# Substitutions in a nanobody modelled against CutA

The target was the divalent-cation tolerance protein CutA from Thermomonosporaceae.

Target sequence: MTDYLQVSTTVDSRDAGMALIRSAVEARLAASGQVFGPAGSVFRHLDELGTGEEWQVFLRTTSDRYSELEKHLVDEHPWDNPEVTYTVIDGGSARYLEWLRRETTS

Starting nanobody, numbered sequentially along the chain: DVQLVESGGGVVQPGGSLRLSCVASGYTFGLLVFGWYRQAPGKEREKVAHIKTDGSTYYADSAKGRFTISRDESKNTVYLQMNSLRPEDTAAYYCRANYDIGPLHYWGQGTLVTVSS

In silico complex, binder last:
């Protein structure tokens, strides 16, 4: 059974986010994606607080493609341990979801 | 704060080779991800390669097969071996370091590479 997923990652520039989206869509690992930002961030690393600016990246894909998309994003991501997470899209318009499935078929 | 000092740039003829070095200090070297970027006059800065803490690498299409990124933990140094250089490789080359997670990153001062006949 195939689920539709919204996948999330973050980067440290708009251009890095656009590059990840472009490569994923070209490989049919995602149907579309968007970059939002800049956003302020606070995070903990090795018991220290870090701050900075991030750009949020969202991608749309199917559960069948997720494992390959995750590897693709991690391999190309400039960070060692980037956020790559997903939520399930529980519903949507049928024509849109059909398009999403079709564009992520390898 | 992380400090990065690049060296090894210069003038070379097409087909030649150069090895860039980036010495890192001010943080634990093994916890940093490193990349090489370049900026030609009038163009945006672009990624050339990166190397992660586990040694895994990424190369831009323009660099694949000609450039090799590596890291030497004993010298706190990252290298970019550039072979088969072309005039379009002429640029200022910058070392970048960032933590394994999060947006915080640091740039070196840059080293100039000129490929001309």
């Amino acid at each position: 059974m195939t689920d539709y997923l919204q996948v999330s990652t973050t980067v440290d520039s708009r251009d890095a986010g656009m590059a990840l989206i472009r490569s994923a869509v070209e490989a049919r690992l995602a149907a579309s994606g968007q970059v939002f930002g800049p956003a302020g961030s606070v995070f903990r690393h090795l018991d220290e607080l870090g701050t900075g600016e991030e750009w949020q990246v969202f991608l749309r894909t199917t559960s069948d493609r997720y494992s390959e998309l995750e590897k693709h994003l991690v391999d190309e991501h400039p960070w060692d341990n980037p956020e790559v997470t997903y939520t399930v899209i529980d519903g949507g318009s049928a024509r849109y979801l059909e398009w999403l499935r079709r564009e992520t078929t390898s | 704060d992380v400090q990065l000092v690049e060296s090894g740039g210069g003038v070379v003829q097409p087909g030649g080779s150069l090895r860039l070095s980036c010495v890192a200090s001010g943080y634990t070297f093994g916890l940093l991800v490193f990349g090489w970027y370049r900026q030609a006059p009038g163009k945006e800065r672009e990624k050339v390669a990166h190397i992660k803490t586990d040694g895994s690498t990424y190369y831009a299409d323009s660099a694949k097969g000609r450039f090799t990124i590596s890291r030497d933990e004993s010298k706190n140094t990252v290298y970019l071996q550039m072979n088969s250089l072309r005039p379009e490789d002429t640029a200022a080359y910058y070392c970048r370091a960032n933590y394994d997670i999060g947006p915080l990153h640091y740039w070196g001062q840059g080293t100039l590479v000129t490929v001309s006949s």

All structures and binding outcomes here were computed predictions, not experimental measurements.

## L31R

Substituting L31R in the binder's CDR1 left predicted binding about the same. The starting design could not be placed reliably on CutA, and the variant's arginine only grazed target L46. The starting design remained the template, the best design so far and the basis for the next variant.

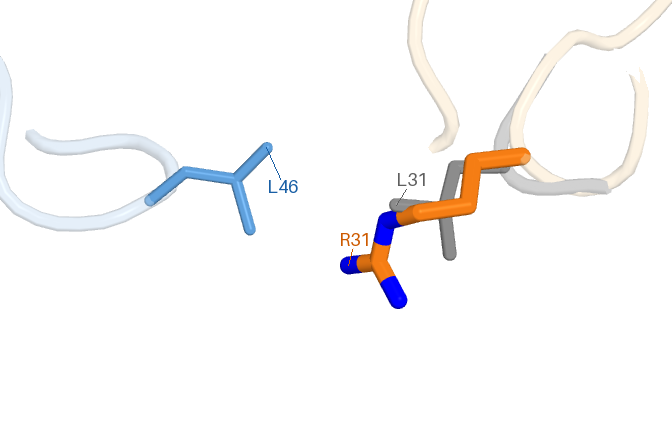
L31R near target L46, with the old side chain gray, the new one orange and the target blue. Only one of the repeated predictions is pictured each time, with dashes for its possible hydrogen bonds; some don't hold up in repeat predictions, and the text doesn't count them.

## Y58S, N98S and Y99D

The variant combining Y58S in CDR2 with N98S and Y99D in CDR3 underperformed in silico and was discarded. It removed two aromatic rings and added a negative charge, but neither it nor the template had a dependable pose to explain the decline.

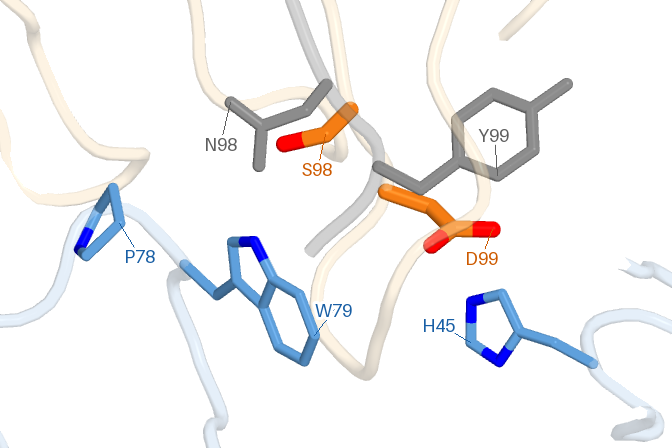
Y99D and N98S with target H45, P78 and W79.

## R96Q

With R96Q in CDR3, predicted binding was weaker. Losing the positive charge may have mattered, although both models were too uncertain to identify a partner for it. The template kept R96.

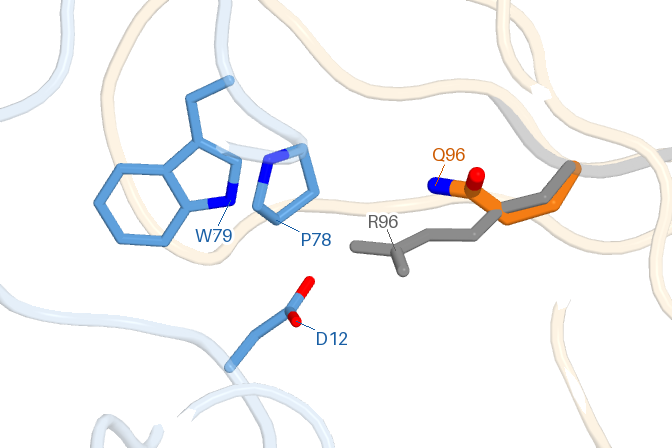
R96Q with target D12, P78 and W79.

## L104T

The CDR3 variant L104T outperformed the template in silico and replaced it. The binder now took up a defined position, with T104 lightly contacting target F43 and T51. A smaller, polar side chain may have fitted better beside these strand residues, though such sparse contacts explained little.

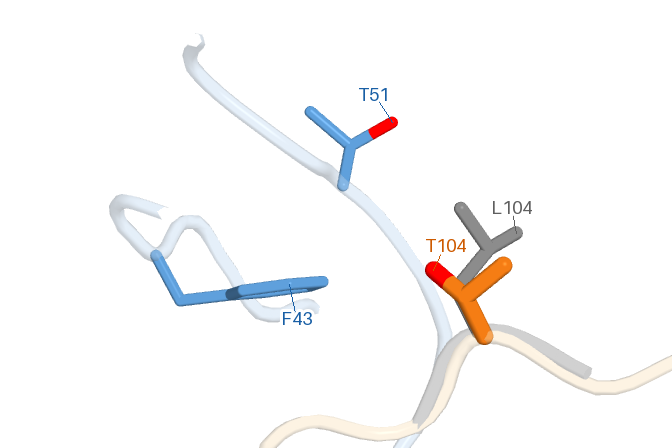
L104T with target F43 and T51.

## P103R

Substituting P103R in CDR3 made predicted binding far weaker. The proline had nestled against target F43, G52, E53, E54 and W79, whereas the arginine variant had no reliable placement. A compact, rigid ring probably suited this partly aromatic site better than a long, charged chain. Proline was retained.

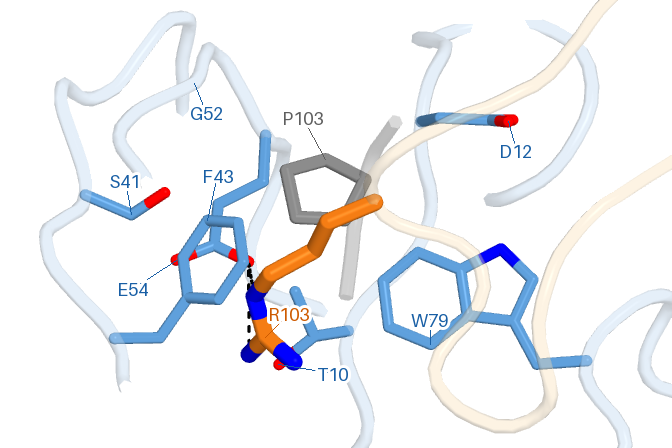
P103R with target T10, D12, S41, F43, G52, E54 and W79.

## D100L

Predicted binding was stronger with D100L in CDR3. The aspartate had hydrogen-bonded to target H45 while lying against target D80, another acid. Leucine bonded to H45 through its backbone and preserved both the packing and the backbone-to-backbone hydrogen bonds with target D80 and N81. Binder Y27 also gained packing and a hydrogen bond with target H45. Relief of charge repulsion plausibly contributed, and L100 joined the template.

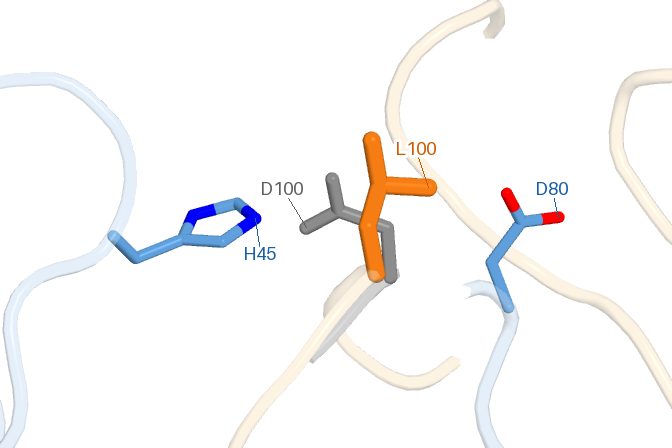
D100L with target H45 and D80.

## P103L

The CDR3 variant P103L underperformed in silico by a wide margin. Proline's packing against target F43, W79 and the G52–E54 strand gave way to an uncertain pose. Since a hydrophobic replacement fared as poorly as a charged one, proline's shape or its restraint of the loop was probably what counted. The template was unchanged.

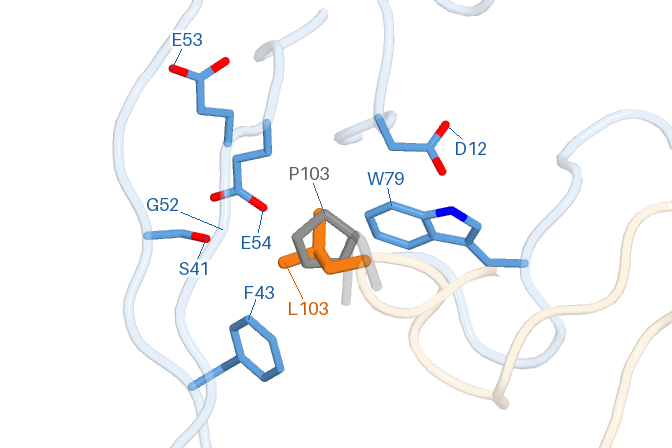
P103L with target D12, S41, F43, G52, E53, E54 and W79.

## L31R alongside L100 and T104

On the template now carrying L100 and T104, the CDR1 substitution L31R gave stronger predicted binding and was kept. Leucine and arginine both packed against target L46, so the contacts did not explain the gain. The same substitution had been neutral earlier, suggesting that its value depended on an interface already being in place.

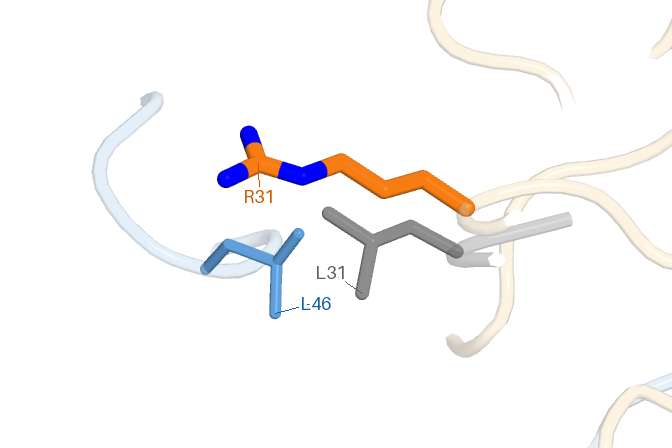
L31R with target L46.

## R96K, N98D and Y99F

Together, the CDR3 substitutions R96K, N98D and Y99F outperformed the template in silico. Lysine preserved arginine's salt bridge to target D12, and phenylalanine preserved tyrosine's packing against target F43 and H45. Binder residue 98 exchanged a hydrogen bond to the backbone of target P78 for packing against target W79, while bringing a like charge near D12.

Elsewhere, binder H50, K52 and L100 gained packing against target P78, W79 and H45, respectively, and binder G102 lost a backbone hydrogen bond to W79. All three substitutions were carried forward, though none could be credited individually.

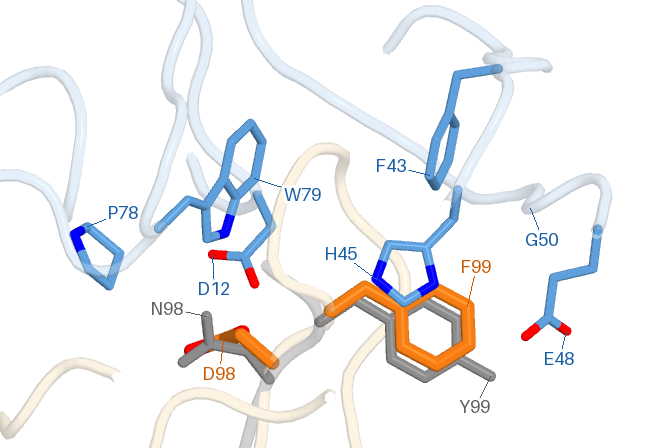
Y99F and N98D with target D12, F43, H45, E48, G50, P78 and W79.

## H50P, D98N and P103E

Combining H50P in CDR2 with D98N and P103E in CDR3 made predicted binding much weaker. The variant could not be placed with confidence and was dropped. Binder H50 had hydrogen-bonded to the backbone of target D75 and H77, which proline cannot do, and had packed along target E76–P78. Glutamate at 103 brought an acid to a site bordered by target D12, E53 and E54. Either change could have outweighed any charge relief from D98N.

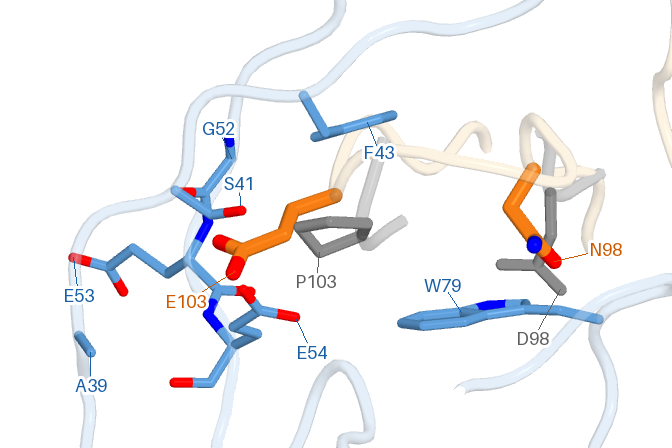
P103E and D98N, laid onto the template's pose, with target A39, S41, F43, G52, E53, E54 and W79.

## R31L

The CDR1 reversion R31L underperformed in silico. In the current template, R31 both packed against target L46 and formed a salt bridge with target D47. Leucine kept only the packing, which suggested that the charge pair was useful. Arginine stayed.

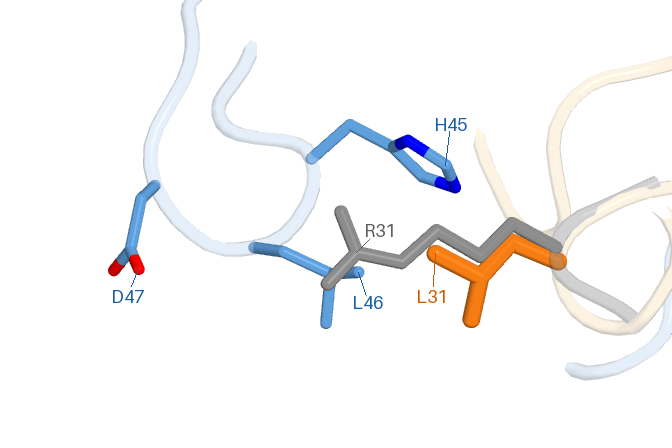
R31L with target H45, L46 and D47.

## V33W, K96N and T104A

Predicted binding was far weaker with V33W in CDR1 plus K96N and T104A in CDR3. In the template, V33 rested against target D80, K96 paired with target D12, and T104 hydrogen-bonded to the backbone of target T51. The variant had no trustworthy pose and was set aside. Added bulk, lost charge or the missing hydroxyl could each have contributed.

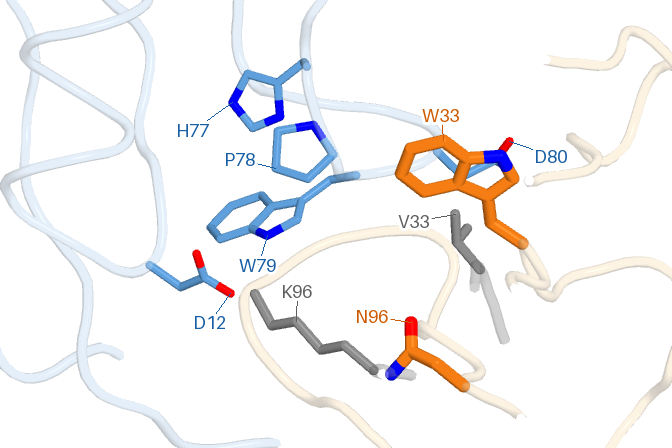
V33W and K96N with target D12, H77, P78, W79 and D80.

## R31S

The R31S substitution in CDR1 weakened predicted binding and was not adopted. Serine only brushed target H45 and L46 and made no salt bridge to target D47, while binder Y27 lost its packing against target E48. A short, neutral side chain apparently replaced neither arginine's reach nor its charge.

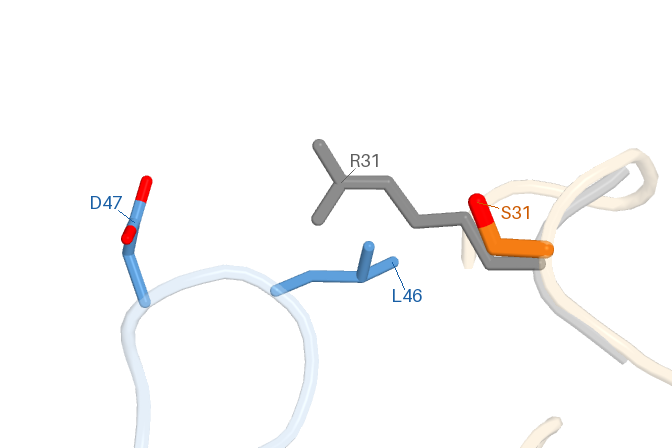
R31S with target L46 and D47.

## K96N

On its own, K96N in CDR3 underperformed severely in silico. Asparagine could not form lysine's salt bridge to target D12, and the binder's placement became uncertain. Taken with R96Q, this pointed to a need for positive charge at position 96. The template kept lysine.

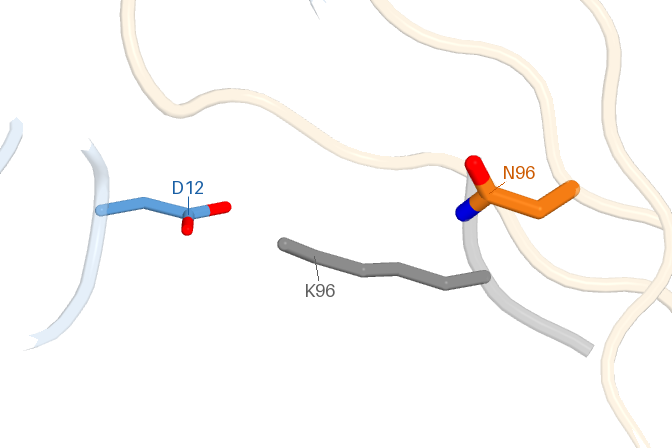
K96N with target D12.

## L100H

With L100H in CDR3, predicted binding was weaker. Histidine retained the packing against target H45, L46 and D80 and the backbone pairing with target D80 and N81, but lost the backbone hydrogen bond to H45. Binder Y27 and V33 also lost packing against H45 and D80, respectively. The polar ring may have unsettled neighboring contacts, and leucine was retained.

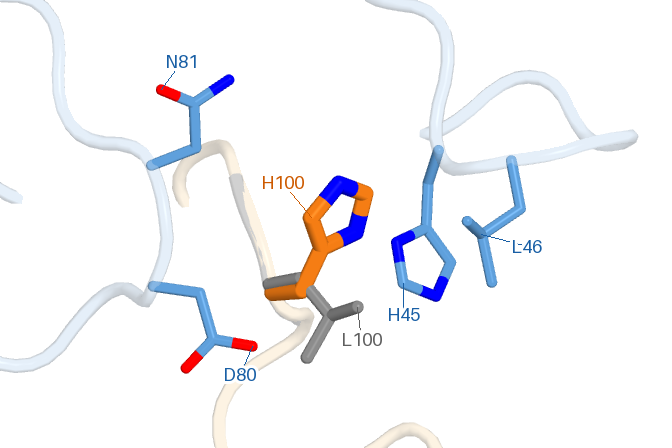
L100H with target H45, L46, D80 and N81.

## Y27F, R31K and T53S

A variant carrying Y27F and R31K in CDR1 and T53S in CDR2 underperformed in silico. Lacking the hydroxyl, F27 lost the hydrogen bonds to target H45 and E48, and it packed only against H45. K31 still lay against target L46 but, despite its charge, did not bridge to target D47. S53 kept the hydrogen bonds to target D80 but lost packing there, as did binder V33. Each conservative substitution shed a contact, although their costs could not be separated. None was kept.

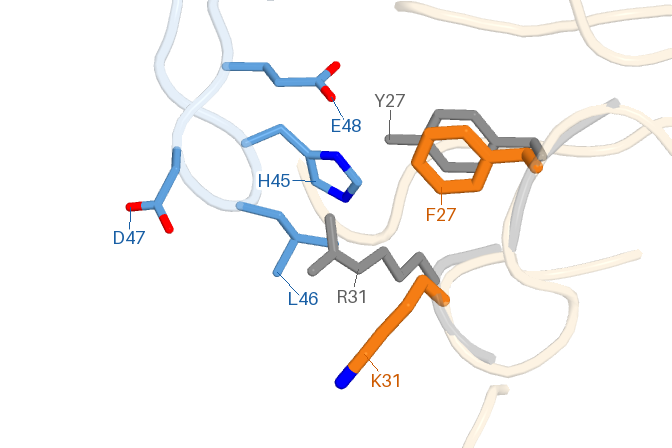
R31K and Y27F with target H45, L46, D47 and E48.

## F99V

Substituting F99V in CDR3 left predicted binding far weaker. Phenylalanine had spanned target F43 and H45, whereas valine reached only H45. Binder Y27 lost its contacts with target E48, and binder R31 its salt bridge to target D47. New contacts from binder V33 to target P78 and binder G102 to target W79 did not compensate. The aromatic ring, which was retained, probably helped seat CDR1 as well as CDR3.

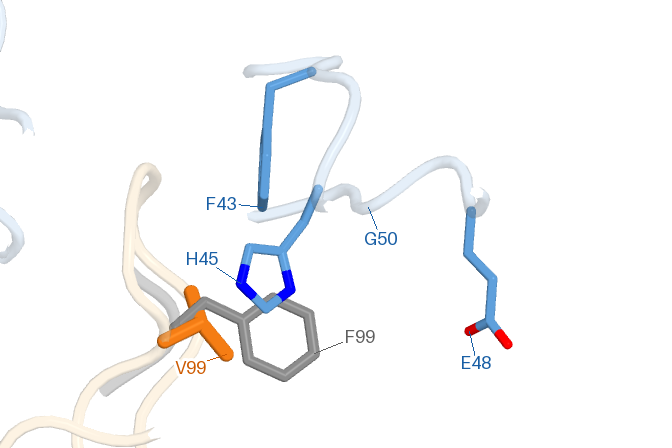
F99V with target F43, H45, E48 and G50.

## The resulting design

The best design carried L31R, R96K, N98D, Y99F, D100L and L104T. It far outperformed the starting nanobody in silico and had a confidently modelled interface.

Final sequence: DVQLVESGGGVVQPGGSLRLSCVASGYTFGRLVFGWYRQAPGKEREKVAHIKTDGSTYYADSAKGRFTISRDESKNTVYLQMNSLRPEDTAAYYCKADFLIGPTHYWGQGTLVTVSS

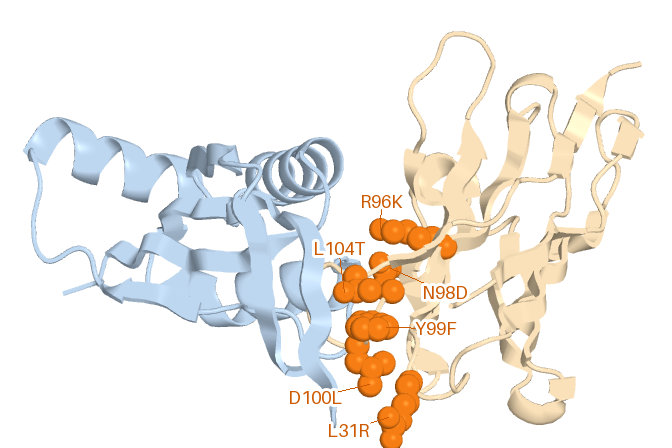
The whole final complex, with the target pale blue, the binder pale orange and side chains that differ from the start as orange spheres.

## What the predictions favored

The predictions favored a CDR3 with three main features: a positive charge at 96 facing target D12, an aromatic ring at 99 across target F43 and H45, and proline at 103 against target F43, W79 and the G52–E54 strand. At binder position 100, whose backbone paired with target D80 and N81, leucine was preferred to aspartate or histidine. At 104, threonine was preferred to leucine.

In CDR1, the models favored arginine at 31 for target L46 and D47, alongside a tyrosine at 27 that hydrogen-bonded to target H45 and E48. In CDR2, H50, K52 and T53 supplied hydrogen bonds and packing along target V74–D80, though neither these residues nor Y27 were tested singly.

The changes most clearly disfavored were replacing the binder's P103, neutralizing position 96 and shrinking the aromatic side chain at 99. Although much of this target surface is acidic, positive charge appeared to help only where it fitted and could reach a partner.